# Mutating a minibinder against an RNA 2',3'-cyclic phosphodiesterase

The target was an RNA 2',3'-cyclic phosphodiesterase from an uncultured Gammaproteobacteria bacterium. Its site spanned strands and loops, mixing basic side chains with aromatic rings and prolines.

Target sequence: MPRRLFVALWPDAKVRHELTMLQARPEIRAADGRTVPAKNIHMTFRFLGDVEASQQGALEARLAEFVFEPVTLTLDRVRYWPGPGILWLGPRKTPRALSVAVQRLSNQLRALGYRADRRGFKAHVTLARDARAAKHFVFSPVTWHAETMVLAASERLPEGARYTVLV

Starting 72-residue binder: MKVKKEKLPDGRYRLTAPVDPDAVYELEIHYADGDIATWRLSKKELKKFMGSTLPPEFAEEIKRATLRLLSR

A model of the two together, with the target as the first chain:
């Protein structure tokens, strides 16, 4: 049975809490979107799509051996993607170490037969979906010492997405 | 191709471009503060992007935007 898999950075409890405090700001709430539940907040490195059960073991094994060197992210820009209505938080500039890690991951995934993601990489954390654009506001940047890269499965439920960390 | 900002009677803006609705495009947004974001839009996402409107403050945040055809 195939599962929808993705590789992501997973925030620790402190960073996760700071992100929920940002989602609660009046400017974000006024955008009238569906905020991402605290348990689901993450930064995607690579979406893999539907992965057959026969391939999942090889992915898990490869990612368990992948050395992710910690990267410090300064998340200081709230932006909006018109169309799907996504409010997102990102760094003004993507750290070089993060870009290198994404490229190294892409190389490992290519060895397993996964071609480069056509969508490219943009460092971002989704705060809300189906939202209107938020007005600009001043906020304290969220500093995230990212140490944890995971392989996760996405399951669509009536109440929203459920993510399960596999590695 | 250049994405145009069309001001509407109610003060909101619509983003327009002569797109092929069955094609895949890369959207590149240049923000007023110099940040640049690129996104590959699926056909579904392209439809939502072209059908939405923006309040003026967000439209001002977008310095310019372009679409580049990737495939049909």
């Amino acid at each position: 049975m195939p599962r929808r898999l993705f590789v992501a950075l997973w925030p620790d409890a402190k960073v996760r809490h700071e992100l929920t405090m940002l989602q609660a700001r009046p400017e974000i709430r006024a955008a009238d979107g569906r905020t991402v539940p605290a348990k689901n907040i993450h930064m995607t490195f690579r979406f893999l799509g539907d992965v057959e059960a026969s391939q999942q073991g090889a992915l898990e094994a490869r990612l368990a051996e992948f050395v992710f060197e910690p990267v410090t992210l300064t998340l200081d820009r709230v932006r909006y993607w018109p169309g799907p209505g996504i409010l997102w938080l990102g760094p003004r500039k993507t750290p070089r170490a993060l870009s290198v890690a994404v490229q190294r991951l892409s190389n490992q995934l290519r060895a397993l037969g996964y071609r480069a993601d056509r969508r490219g990489f943009k460092a971002h954390v989704t705060l809300a979906r189906d939202a209107r654009a938020a007005k600009h506001f001043v906020f304290s940047p969220v500093t995230w010492h990212a140490e944890t890269m995971v392989l996760a499965a996405s399951e669509r439920l009536p109440e929203g997405a459920r993510y399960t960390v596999l590695v | 191709m250049k994405v145009k900002k069309e001001k509407l009677p109610d003060g909101r803006y619509r983003l327009t471009a002569p797109v092929d609705p069955d094609a895949v495009y890369e959207l590149e947004i240049h923000y007023a503060d110099g940040d640049i974001a690129t996104w590959r839009l699926s056909k579904k996402e392209l439809k939502k992007f072209m059908g939405s409107t923006l309040p003026p403050e967000f439209a001002e945040e977008i310095k310019r935007a372009t679409l580049r055809l990737l495939s049909r």

All complexes were modeled, so structures and binding outcomes alike were predictions, not measurements. Each mutant was built from and compared with the incumbent, the best design so far. Mutations always refer to the binder.

## 1. T38->K + F58->Q

This pair was predicted to boost binding and became the incumbent. In helix 2, F58 had rested against target Y80, P82 and A133; glutamine traded that packing for a hydrogen bond to the target's A134 backbone. In strand 4, T38 had lacked a steady contact, while lysine grazed target R119. Either mutation could have supplied the gain.

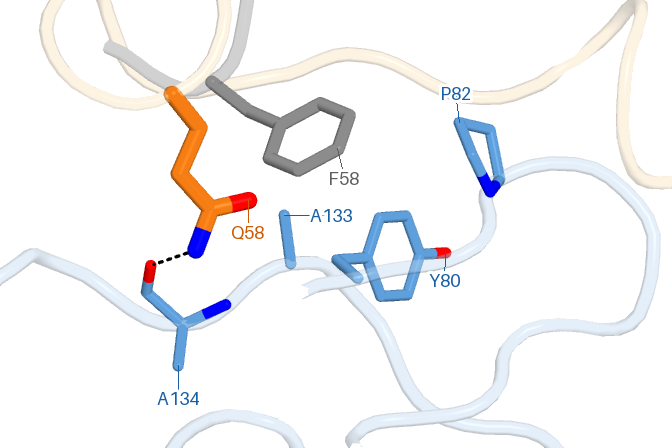
F58->Q beside target Y80, P82, A133 and A134, with the old side chain gray, the new one orange and target residues blue. Dashes in these pictures mark polar contacts in a single prediction; the text counts only contacts that most of the models share.

## 2. L15->I + R40->K

Predicted affinity fell, and the incumbent stayed. L15 in strand 2 had lain against target P82, and R40 in strand 4 against target R119. Although both mutations were conservative, the mutant could not be placed reliably, leaving the cause unclear.

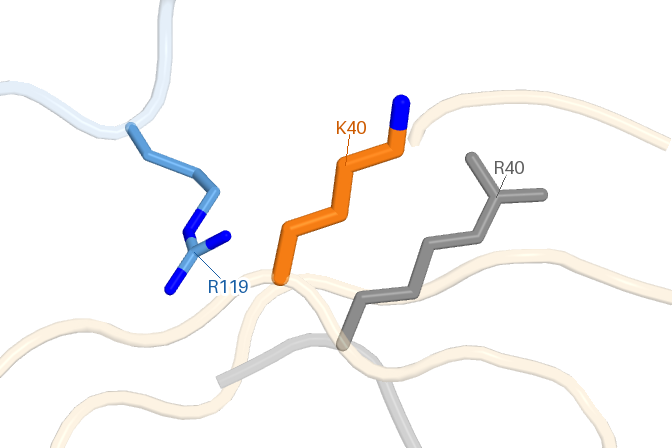
R40->K near target R119.

## 3. E61->A + L70->F

The mutant was expected to be a weaker binder and was dropped. E61 in helix 2 had only brushed target R79, and L70 in strand 5 had no lasting contact. Removing an acid near an arginine may have hurt, but the new binding mode was too uncertain to tell.

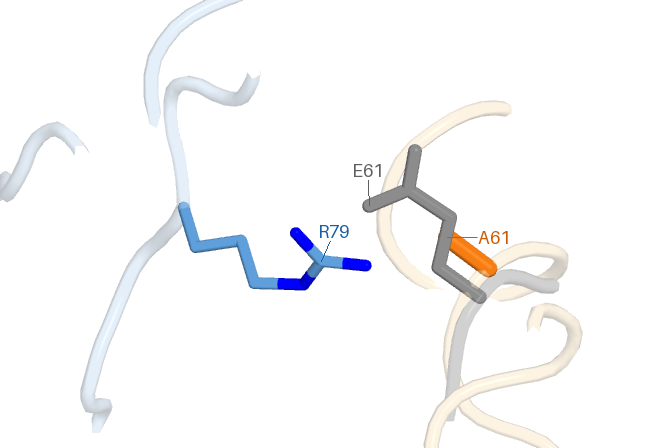
E61->A near target R79.

## 4. W39->D

Predicted affinity rose sharply, making this the incumbent. The strand 4 tryptophan had packed against target W81, P84 and I86. Aspartate still touched W81 and added a salt bridge to target R119.

Elsewhere, binder L27 and I29 settled against target W81 and binder I36 gained a backbone hydrogen bond to target K122, while binder R40 left R119. The smaller side chain probably let the sheet sit closer while complementing the target's positive charge.

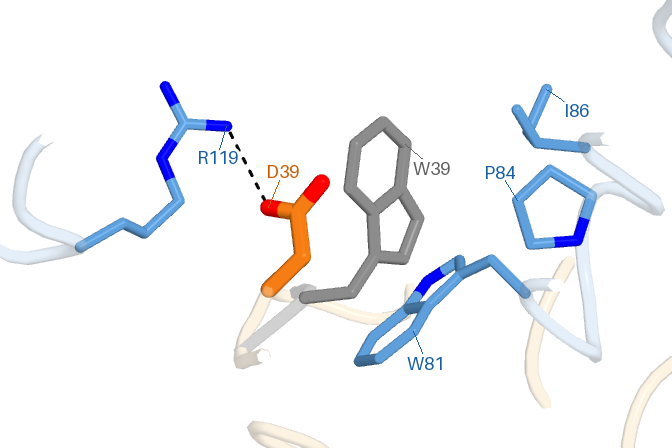
W39->D with target W81, P84, I86 and R119.

## 5. K48->Q + R68->Q

Predicted binding was essentially unchanged, so the incumbent remained. In helix 1, Q48 kept the lysine's contact with target G83 but lost its salt bridge to target D130, suggesting that this bridge contributed little. Position 68 in strand 5 had no steady contact either way.

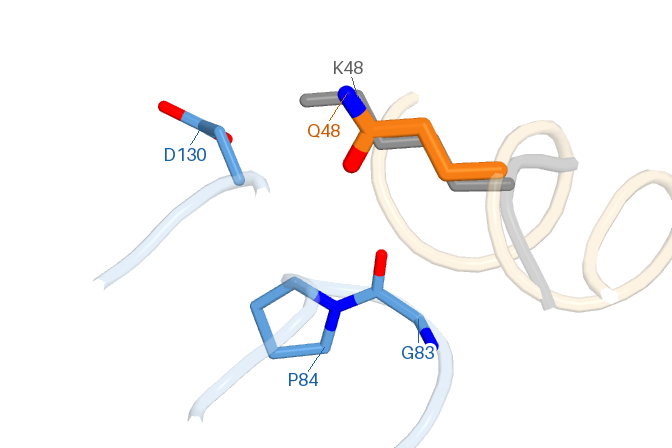
K48->Q with target G83, P84 and D130.

## 6. L27->Y + K38->L

These mutations were predicted to diminish binding greatly and were discarded. L27 in strand 3 had packed against target W81, and K38 against target R119. No trustworthy arrangement emerged; the larger tyrosine may have crowded W81, though the loss of lysine could also have mattered.

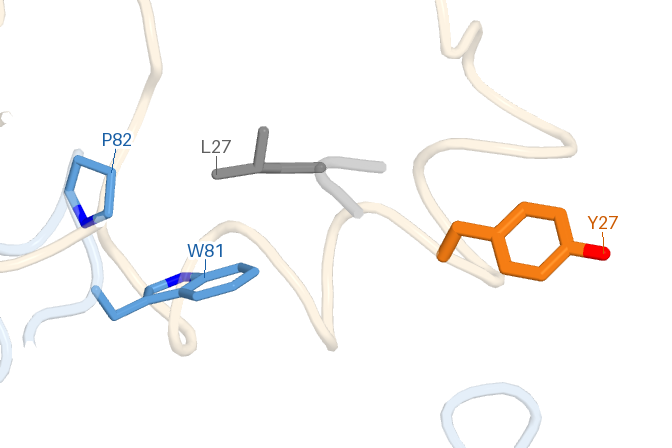
L27->Y, laid onto the earlier design's pose, with target W81 and P82.

## 7. K38->V

Predicted affinity declined, and lysine was retained. K38 had lain along target R119, whereas valine only skimmed R119 and target W81. Since lysine and arginine share a positive charge, the advantage probably came from lysine's reach.

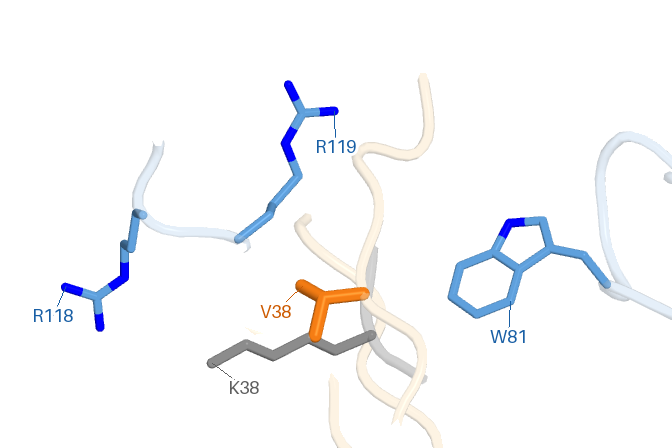
K38->V with target W81, R118 and R119.

## 8. I36->V + L41->G

A much weaker binder was expected, and the mutant was set aside without a dependable model of its complex. In strand 4, I36 had hydrogen-bonded to target K122 through backbone, which valine could also do. L41 had lightly touched target W81 through P84. Glycine might have loosened the strand, but its effect was not isolated.

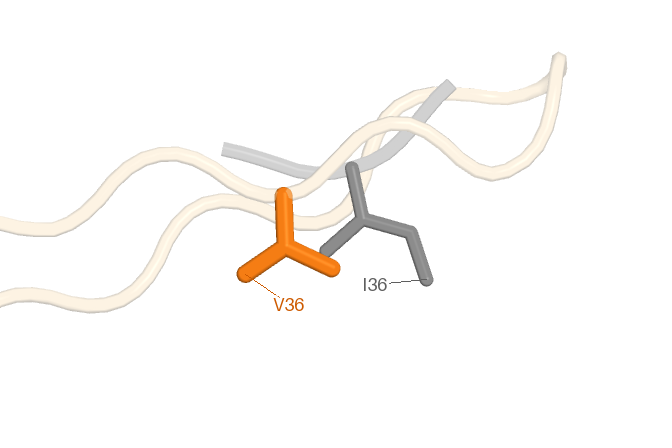
I36->V, with no target residue close enough to be drawn.

## 9. E26->M

This mutation was predicted to boost binding and was carried forward. The strand 3 glutamate had hardly reached target R119, while methionine packed against it. Despite arginine's charge, its hydrocarbon stem and flat tip offer a packing surface, which apparently suited a flexible, nonpolar neighbor.

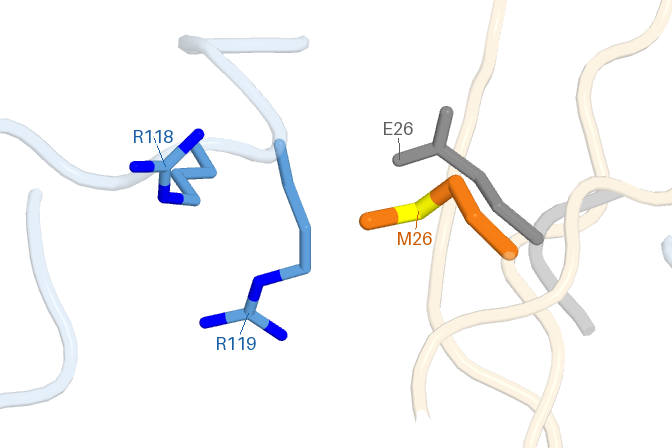
E26->M beside target R118 and R119.

## 10. K38->E + D39->W

Predicted affinity dropped steeply, and the incumbent held. E38 made only a glancing contact with target R119, despite their opposite charges. The restored tryptophan touched target W81 and H124 but gave up the R119 salt bridge. Binder A37 reached target K122, while binder I29 left target P82. The loss agreed with mutant 4, though E38 may have contributed.

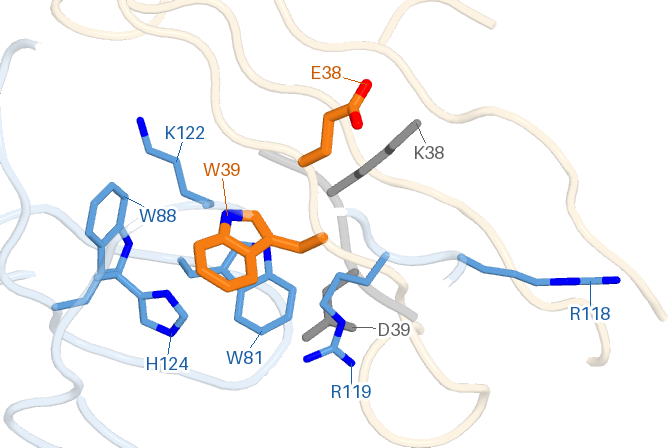
K38->E + D39->W with target W81, R118, R119, K122 and H124.

## 11. M26->F

Predicted affinity held level, so methionine stayed. Phenylalanine kept the packing on target R119 and extended it to target R118. Either nonpolar side chain seemed adequate, with the added contact bringing no clear benefit.

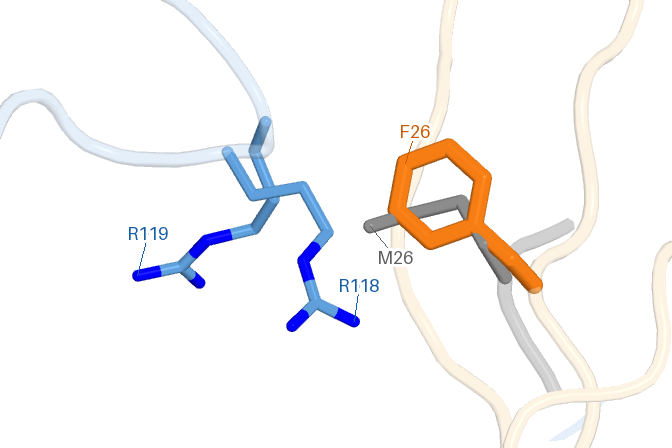
M26->F beside target R118 and R119.

## 12. L41->Y

Tyrosine was predicted to diminish binding severely and was rejected. Leucine had sat at the edge of target W81, P82 and P84. The mutant's placement was uncertain, but a larger, more polar ring may have fitted poorly beside this loop.

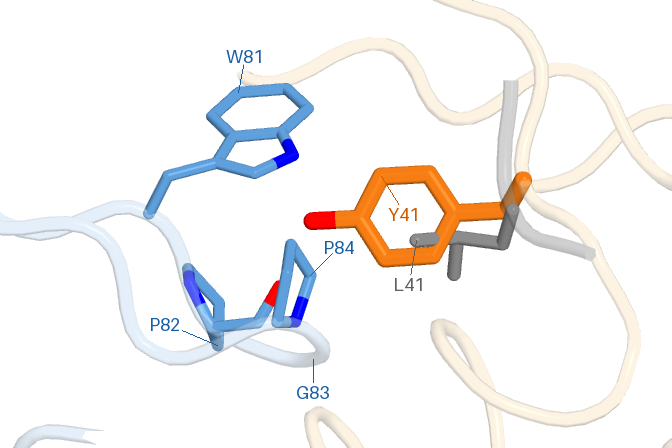
L41->Y, laid onto the earlier design's pose, with target W81, P82, G83 and P84.

## 13. A37->Q + K38->T

This mutant was expected to be a far weaker binder and was not kept. In strand 4, A37 had packed on target W81; glutamine met target W88 instead. T38 only grazed W81 and target R119.

Binder D39 and L41 picked up target P84 and G83, respectively, but binder M26 lost R119, and binder L27 and I29 lost W81. Together, the mutations seemed to displace strand 3.

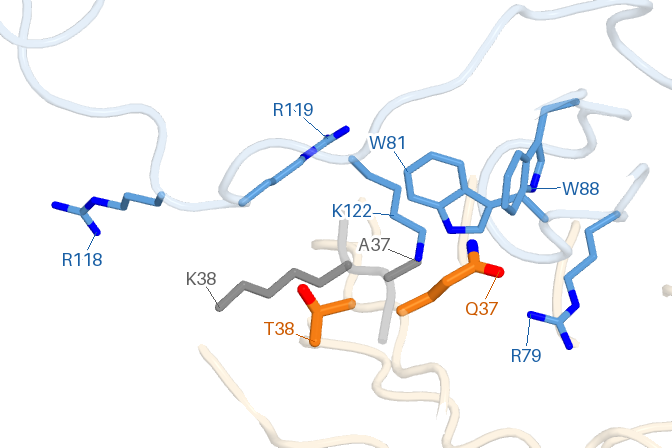
A37->Q + K38->T with target W81, W88, R119 and their neighbors.

## 14. I36->L

Predicted binding was about the same, and isoleucine remained. Both residues made the backbone hydrogen bond to target K122, an interaction that plausibly depended more on strand alignment than on side-chain branching.

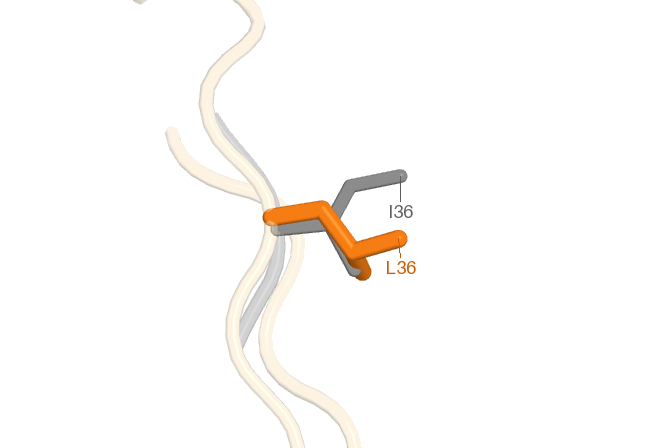
I36->L, with no target residue near enough to appear.

## 15. L41->Y + E45->D

Predicted affinity fell heavily, leaving the incumbent in place. This time Y41 packed against target W81 and P82 and hydrogen-bonded to the target backbone at P82 and G83. In helix 1, D45 preserved glutamate's contact with target P84. These contacts did not explain the loss, which echoed tyrosine's result alone.

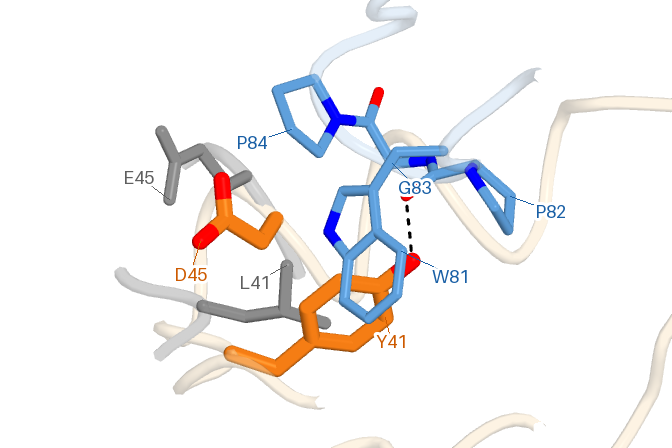
L41->Y + E45->D with target W81, P82, G83 and P84.

## 16. E45->P + F49->Q

The pair was predicted to diminish binding substantially and was dropped. E45 had packed on target P84, and F49 on target P82 and G83; neither replacement held a contact. Binder K48 also lost target G83 and D130, and binder I36 its bond to target K122.

New contacts from binder Y31, S52 and Q58 to target Y80, P82 and A133, respectively, did not compensate. Proline may have distorted helix 1, while glutamine removed a hydrophobic surface.

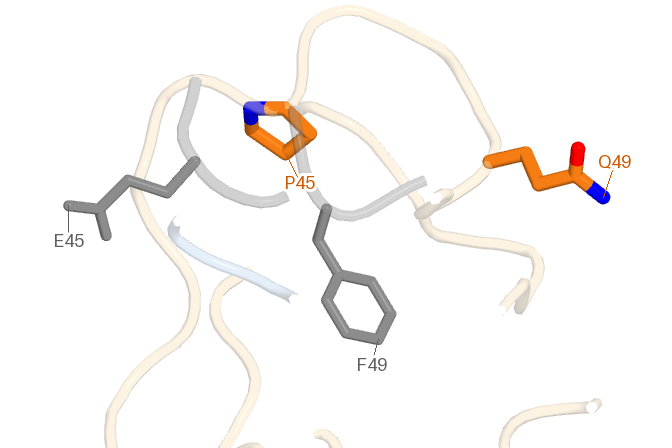
E45->P + F49->Q, with the old binder laid onto the new pose and no target residue close enough to be drawn.

## 17. T16->V + P55->F

A stronger binder was expected, and this mutant became the incumbent. The loop residue P55 had touched target A133 alone; phenylalanine spread across target A133, A134 and K135, although binder I29 lost target P82. Position 16 in strand 2 had no steady contact before or after. Broader packing was a plausible cause, but valine's preference for strands could also have helped.

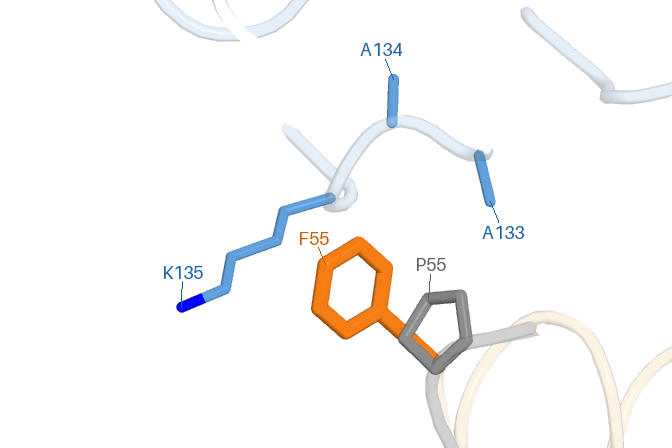
P55->F with target A133, A134 and K135.

## The final design

Mutant 17 was the best overall, with a confidently modeled interface and far higher predicted affinity than the start. It carried T16->V + E26->M + T38->K + W39->D + P55->F + F58->Q.

Final sequence: MKVKKEKLPDGRYRLVAPVDPDAVYMLEIHYADGDIAKDRLSKKELKKFMGSTLFPEQAEEIKRATLRLLSR

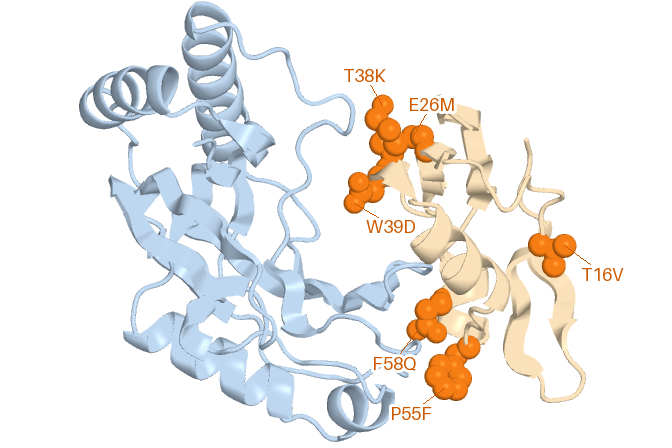
The final complex, with the target pale blue, the binder pale orange and side chains differing from the start as orange spheres.

## What this target wants

The predictions favored aspartate at binder position 39, paired with target R119 and compact enough to let binder L27 and I29 join A37 against target W81. R119 also suited packing partners: methionine or phenylalanine at binder position 26, and lysine at 38.

Binder acids D33, D35 and E61 complemented the target's R77, R79 and K122 patch, though none was tested alone. Binder position 36 accepted isoleucine or leucine while keeping its backbone bond. Binder F49 covered target P82, and F55 and Q58, each adopted within a pair, supplied packing and a hydrogen bond along the target's A133 to K135 loop.

The predictions disfavored tryptophan at binder position 39, tyrosine at 41 and valine at 38. Combinations that enlarged binder residues 27 or 37, or stripped helix 1 of its contacts, also fared poorly. Added contacts alone did not guarantee higher predicted affinity.